# Tuning a nanobody against formate dehydrogenase

The target is a formate dehydrogenase sequence from Gammaproteobacteria, possibly just one domain of the protein.

Target sequence: MSVKQINHLVKMANQIALNMAAWGDEEAVAEKTGEHIEKFWTRAMREQLLDFWRAGGEDLCPVVCRVLASMDETN

Starting nanobody: QVQLQESGGGLVQPGGSLRLSCAASGSTFSINGMGWYRQAPGKQRELVAAITSSGKALYADSVKGRFTISRDNAKNTVYLQMNSLKPEDTAVYYCTAWDLRSNVKYWGQGTQVTVSS

In silico complex, binder last:
């Protein structure tokens, strides 16, 4: 896994979370962000971002960290 | 908390090899990721390699194929095998450990790696 590929995934995930901010409640924002990633990202993309977070991920916004922690819990 | 102790830095000729080690001690139960950053004079610190507790590794493009990260979970120790070293690899190398429970990243003091003729 290369840093360049993962930086792109980080930016995409943070942008999705920003787009969901209109839901207001941080639990709802995280839920909608996670639904979008589950629906539109490939398994490989989701696994790469999750492993990056486990390895000490940088530049992930709090909402995305919450989504990834939830994914780690179910895996 | 967590203390990190680096070793293995030094002076080496281009094309040579070095192996860095970093041992974590203290409250290490929720440490997952461990890794290495480097900072050259006048440059921003950059990620070199990181590894999860399950052994999944990430590399900067500039070191992929030349550097190998590994870890011994029983010793809470991470290693960086650096082969085919180039002058541009010259930097201070910092060990890191990532605590998923507290969301805290710990940093070592750094070890100098110099690649010069």

Numbering runs sequentially along each chain, with no antibody scheme. The site joins the target's N-terminus, M1 to I6, with a helical stretch from Q48 to A55 and the G56–E58 loop that follows. The nanobody meets it with all three CDRs and some framework residues. Every structure and binding outcome here is predicted by computer, not measured.

## 1. Mutant N32Y, G33I, I51W

It seems that N32Y, G33I and I51W together are highly unfavorable to predicted binding. In the starting binder, N32 rests against target R54, G33 shares a backbone hydrogen bond with that arginine, and I51 only grazes target A55. The mutant has no convincing docked structure. Crowding is plausible, since all three side chains grow, but we can't single one out.

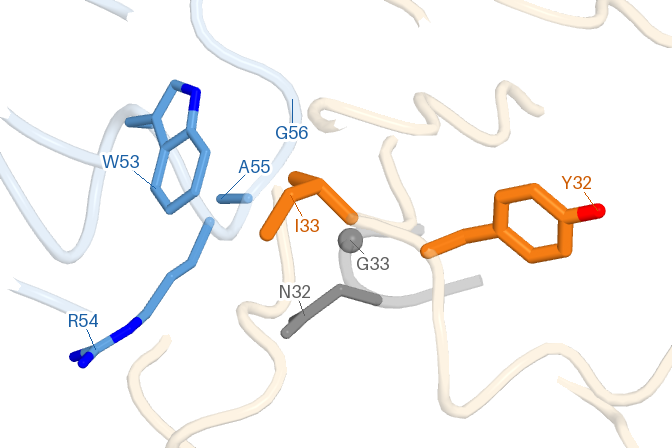
G33I and N32Y overlaid on the earlier pose near target W53–G56, with old side chains gray, new ones orange and target residues blue. These views use one predicted model apiece and draw its polar contacts as dashes; the text follows the consensus of the predictions, so the two can differ.

## 2. Mutant N32I, L58Y, W98Y

Adding N32I, L58Y and W98Y should make binding much weaker. Besides N32, this alters binder L58, which lies against target M1, S2, V3 and F52, and binder W98, which hydrogen-bonds to the target's W53 backbone. With all three CDRs changed and no reliable pose, the cause stays open.

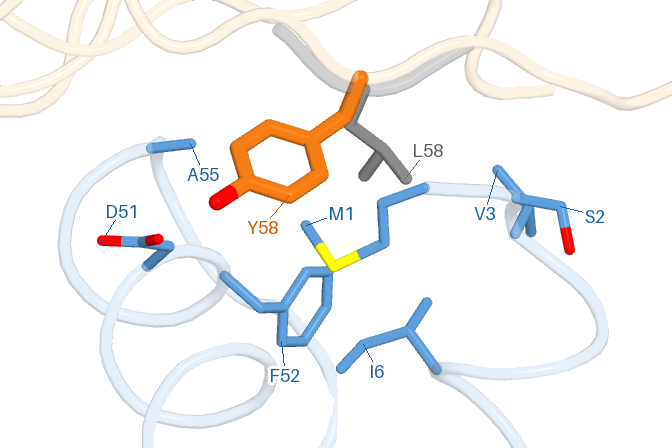
L58Y overlaid on the earlier pose near target M1, V3 and F52.

## 3. Mutant N32Q, W98Q, K105Y

N32Q, W98Q and K105Y probably impair binding severely. The binder gives up the ring that covers target A55 and G56, plus the lysine that forms a salt bridge with target E58. Either loss could matter, as could the longer residue at 32, but the placement is too uncertain to tell.

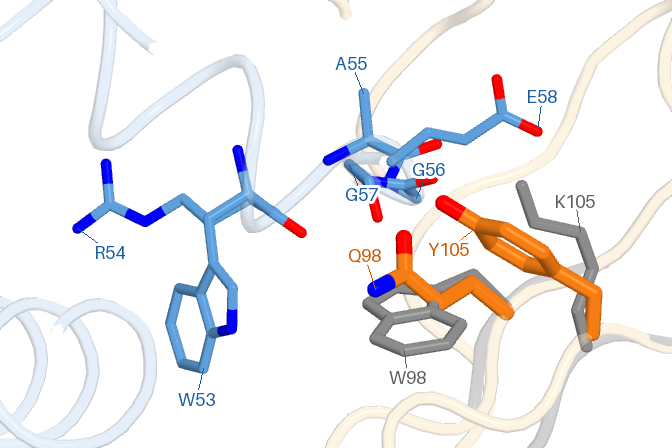
W98Q and K105Y overlaid on the earlier pose along target W53–E58.

## 4. Mutant N32D, G33Y, T52G

Owing to N32D, G33Y and T52G, the modelled complex weakens drastically. Aspartate might suit neighboring target R54, but tyrosine adds bulk beside a backbone hydrogen bond, and glycine removes the threonine that touches target R54 and A55. No dependable pose emerges.

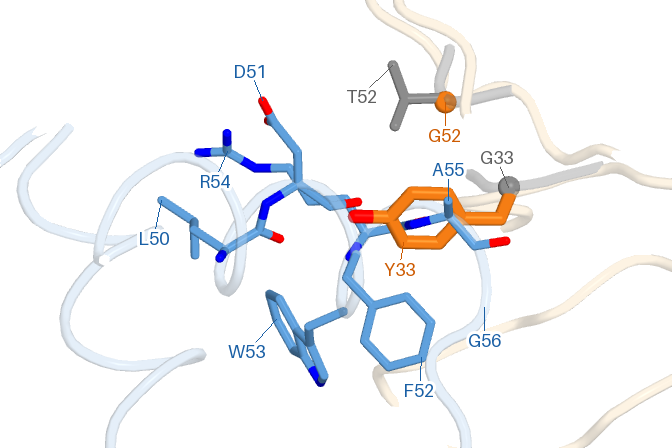
G33Y and T52G overlaid on the earlier pose along target L50–G56.

## 5. Mutant T52V

The binder with T52V should bind far less avidly than the running best, still the starting design. Valine keeps threonine's shape, replacing a hydroxyl with a methyl, yet the binder no longer docks convincingly. The original packing against target R54 and A55 doesn't explain such sensitivity.

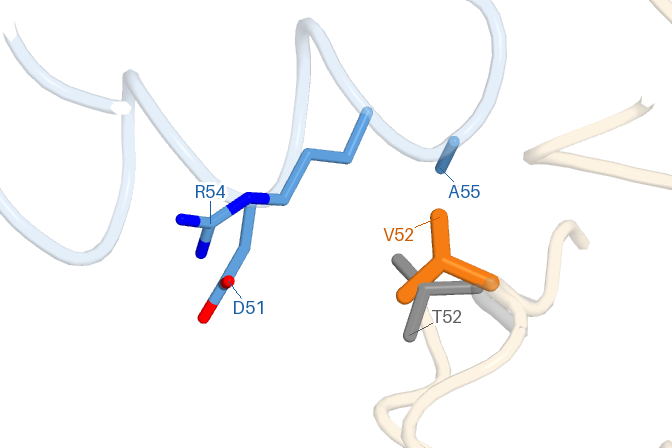
T52V overlaid on the earlier pose beside target D51, R54 and A55.

## 6. Mutant W98F

It seems that W98F is highly favorable to predicted binding. This CDR3 position loses its hydrogen bond to the target's W53 backbone and its contact with A55. Phenylalanine instead packs against W53 itself while still touching G56, and binder N103 gains a hydrogen bond to W53. The smaller ring may let the loop settle better around the target's tryptophan. This becomes the running best.

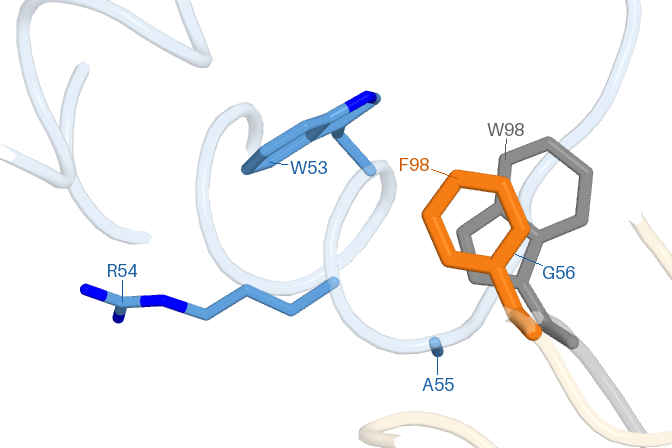
W98F beside target W53, R54, A55 and G56.

## 7. Mutant L58F

Adding L58F should make binding tighter. In CDR2, leucine touches target M1, S2, V3 and F52. Phenylalanine keeps M1 and F52 but trades the other two for D51 and A55. Its broad, nonpolar face likely bridges the N-terminus and the helix more effectively. L58F joins W98F in the running best.

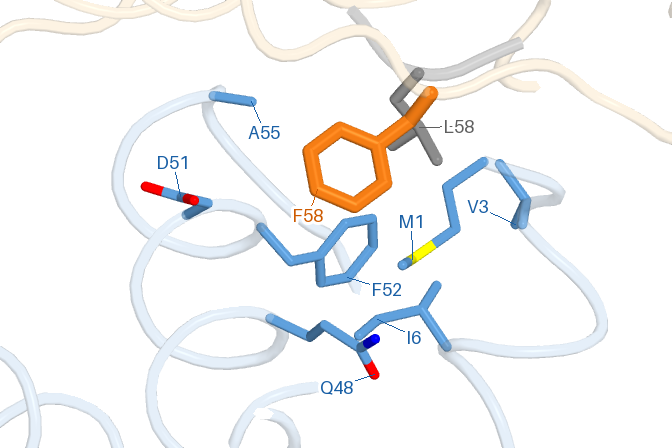
L58F among target M1, V3, D51, F52 and A55.

## 8. Mutant F98I

F98I probably impairs binding. Isoleucine still touches target G56 but loses W53, and binder N103's hydrogen bond to W53 goes too. Being hydrophobic is apparently not enough here: phenylalanine's shape and reach seem to matter, so it stays.

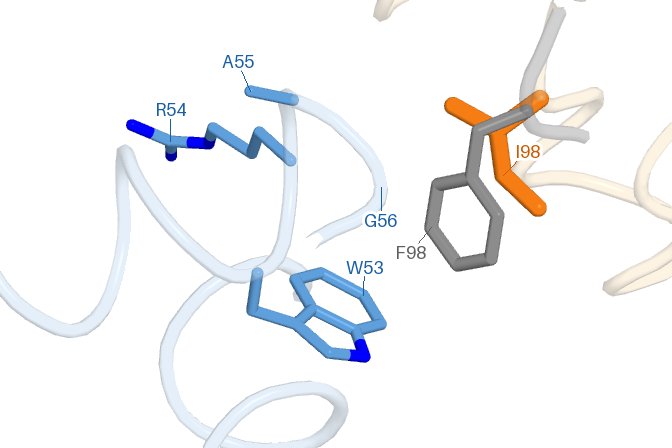
F98I beside target W53–G56.

## 9. Mutant T52I, F58L, N103M

Owing to T52I, F58L and N103M, the modelled complex weakens. Binder I52 keeps threonine's contacts with target D51, R54 and A55, so in this background a pose survives without the hydroxyl. L58 returns to its old partners, and M103 packs against target W53 instead of hydrogen-bonding to it.

Binder K56 gains a salt bridge to target D51, but hydrogen bonds from binder Y37 to target E58 and binder A57 to target M1 disappear. Undoing L58F plausibly contributes, though the substitutions can't be separated. None is kept.

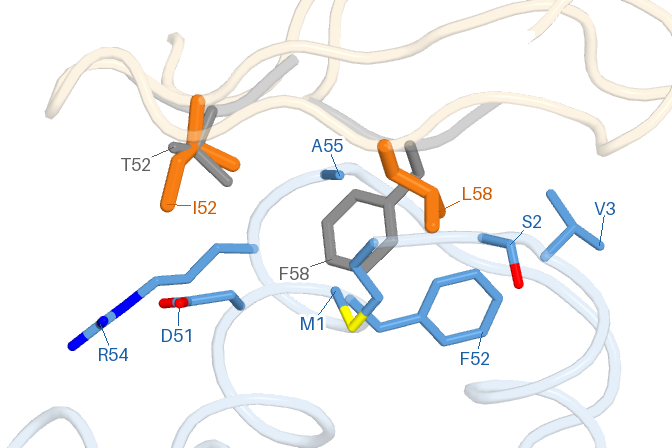
F58L and T52I near target M1, V3, F52, R54 and A55.

## 10. Mutant G33V

The binder with G33V should bind far less avidly than the running best. This substitution isolates position 33, and it alone leaves no credible pose. Glycine, having no side chain, probably lets CDR1 come close enough for its backbone hydrogen bond with target R54.

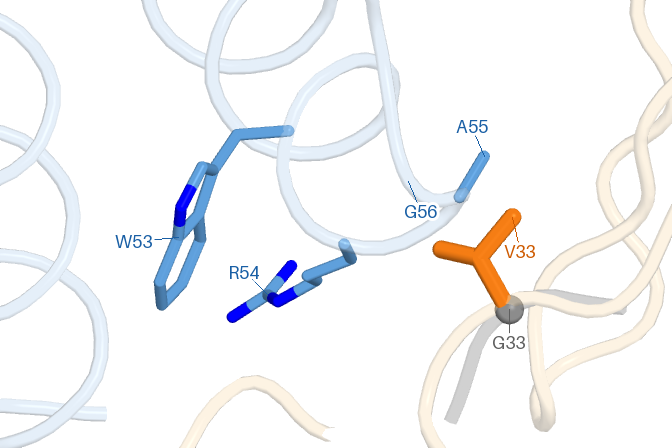
G33V overlaid on the earlier pose beside target W53–G56.

## 11. Mutant L100F

It seems that L100F is inconsequential for predicted binding. Leucine in CDR3 touches target W53 and R54, while phenylalanine touches only W53. Elsewhere, binder K105 gains a hydrogen bond to the target's G57 backbone, and binder T52 loses contact with D51. The extra ring offers no clear advantage and isn't kept.

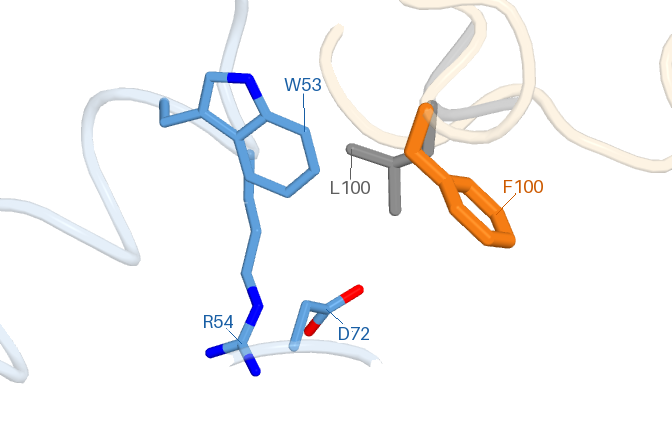
L100F near target W53, R54 and D72.

## 12. Mutant Y59L, L100R, N103G

Adding Y59L, L100R and N103G should make binding tighter. Binder position 59 keeps its hydrogen bonds to target M1 and V3, which use only backbone atoms. R100 still lies against target W53 and now forms a salt bridge with D72, a good match for a long side chain with a charged tip. G103 makes no lasting contact, so the asparagine's hydrogen bond is evidently dispensable here.

In the framework, Y37 gains a hydrogen bond to the target's G57 backbone, and L47 gains contact with V3 and F52. The salt bridge is an appealing explanation, but the credit belongs to the trio. All three enter the running best.

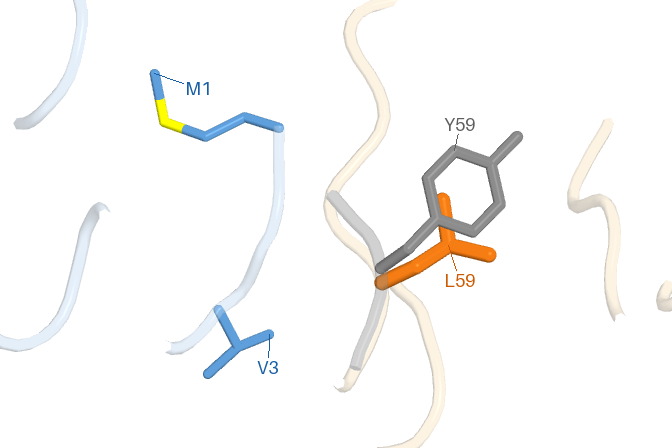
Y59L beside target M1 and V3.

## 13. Mutant G33L

G33L probably impairs binding severely. Leucine branches farther from the backbone than valine, yet it too leaves the pose unresolved. Again, the close approach to target R54 appears to leave no room for a side chain. Glycine stays.

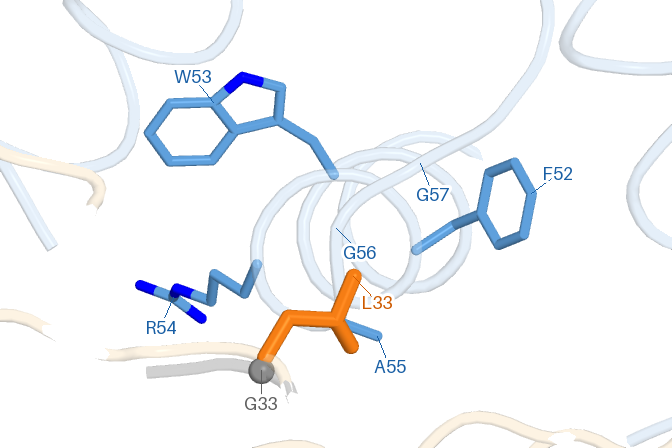
G33L overlaid on the earlier pose along target F52–G57.

## 14. Mutant A57T, F58Y, L59Y

Owing to A57T, F58Y and L59Y, the modelled complex weakens sharply. Binder positions 57 and 59 retain their backbone hydrogen bonds to the target's N-terminus. Y58 gains a hydrogen bond to the target's F52 backbone but loses D51, which now forms a salt bridge with binder K56.

Packing also disappears between binder L47 and target F52, and between binder A50 and target A55. The tyrosine hydroxyl may disturb this mostly nonpolar patch, although it isn't tested alone. The running best stands.

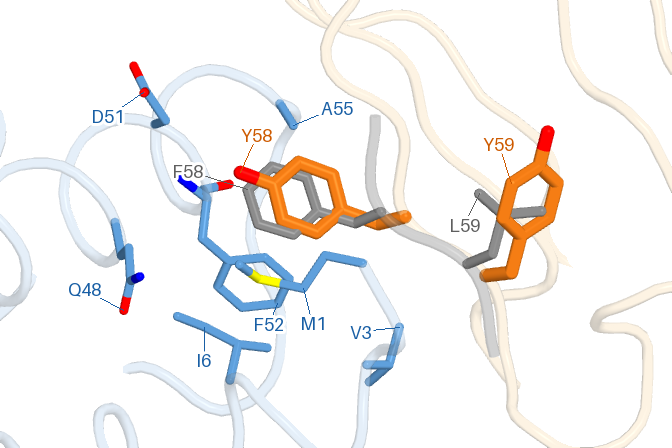
F58Y and L59Y near target M1, V3, D51, F52 and A55.

## 15. Mutant F58Y, L59Y, R100L

The binder with F58Y, L59Y and R100L should bind less avidly than the running best. The tyrosines make the same contacts as in the previous mutant, and binder L47 and A50 lose the same packing. L100 touches target W53 and R54 but cannot pair with D72, and binder Y37 loses its bond to target G57.

The drop is milder than the previous one, which could implicate A57T there, but the two mutants also differ at position 100. These substitutions are dropped.

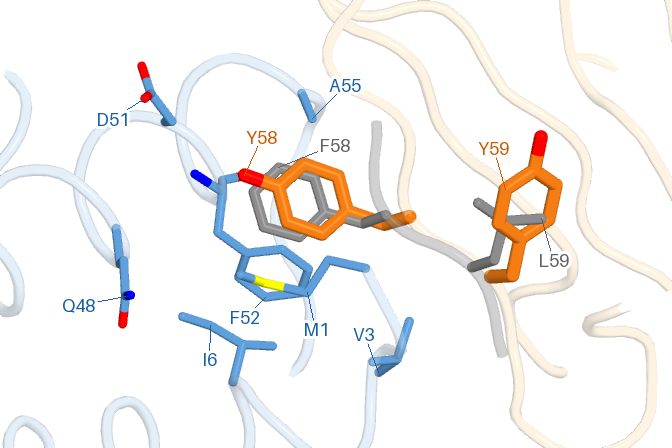
F58Y and L59Y among target M1, V3, I6, F52 and A55.

## 16. Mutant T52Y

It seems that T52Y is highly unfavorable to predicted binding. Binder T52 sits against target R54 and A55, and tyrosine yields no trustworthy pose. The ring may be too large, though size can't explain the earlier result with valine. Threonine stays.

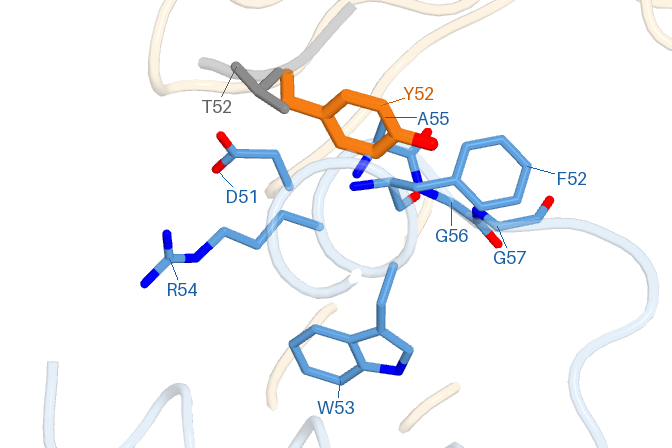
T52Y overlaid on the earlier pose along target D51–G57.

## 17. Mutant G33R

Adding G33R should make binding much weaker. Arginine hydrogen-bonds to the backbone of target W53 and G56 and packs against both, along with R54. But the binder now sits in a different pose, without glycine's backbone bond to R54. Making room for a side chain seems to cost more than the new contacts repay, so G33R is not kept.

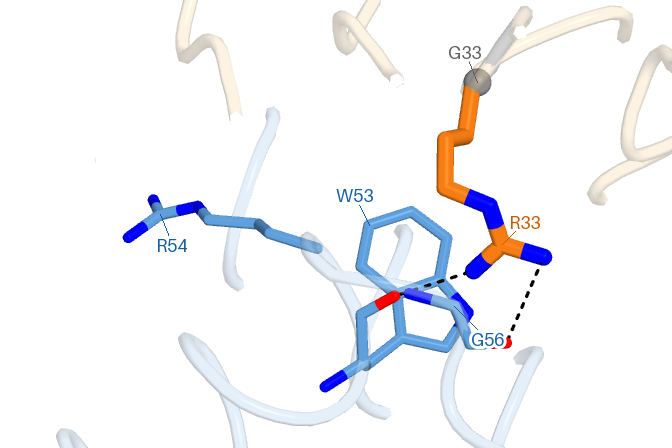
G33R near target W53, R54 and G56, with the old binder overlaid on the new pose.

## What this target wants

The best design overall is mutant 12, carrying L58F, Y59L, W98F, L100R and N103G. It is predicted to bind far better than the start, with a confidently modelled interface.

Final nanobody: QVQLQESGGGLVQPGGSLRLSCAASGSTFSINGMGWYRQAPGKQRELVAAITSSGKAFLADSVKGRFTISRDNAKNTVYLQMNSLKPEDTAVYYCTAFDRRSGVKYWGQGTQVTVSS

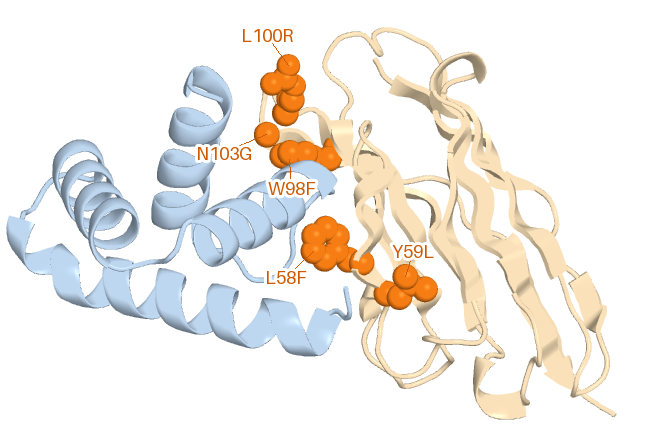
The final complex, with the target pale blue, the binder pale orange and side chains that differ from the start as orange spheres.

The predictions favor phenylalanine at two binder positions, each supported by a single substitution: 58, between target M1 and F52, and 98, against target W53 and G56. They also favor keeping glycine at 33 and threonine at 52, both close to target R54.

Around that core, the favored design pairs positive side chains with target acids, R100 with D72 and K105 with E58. Binder Y37 hydrogen-bonds to the target's G57–E58 loop, L47 packs against V3 and F52, and the backbone at 57 and 59 holds the target's N-terminus. These features belong to the best model, but their individual worth is not established.

The predictions argue against side chains at 33, valine or tyrosine at 52, and isoleucine at 98. Tyrosine at 58 and replacements for N32 also fare poorly, though only ever alongside other substitutions. Here, close fit seems to count for more than added bulk or an extra hydrogen bond.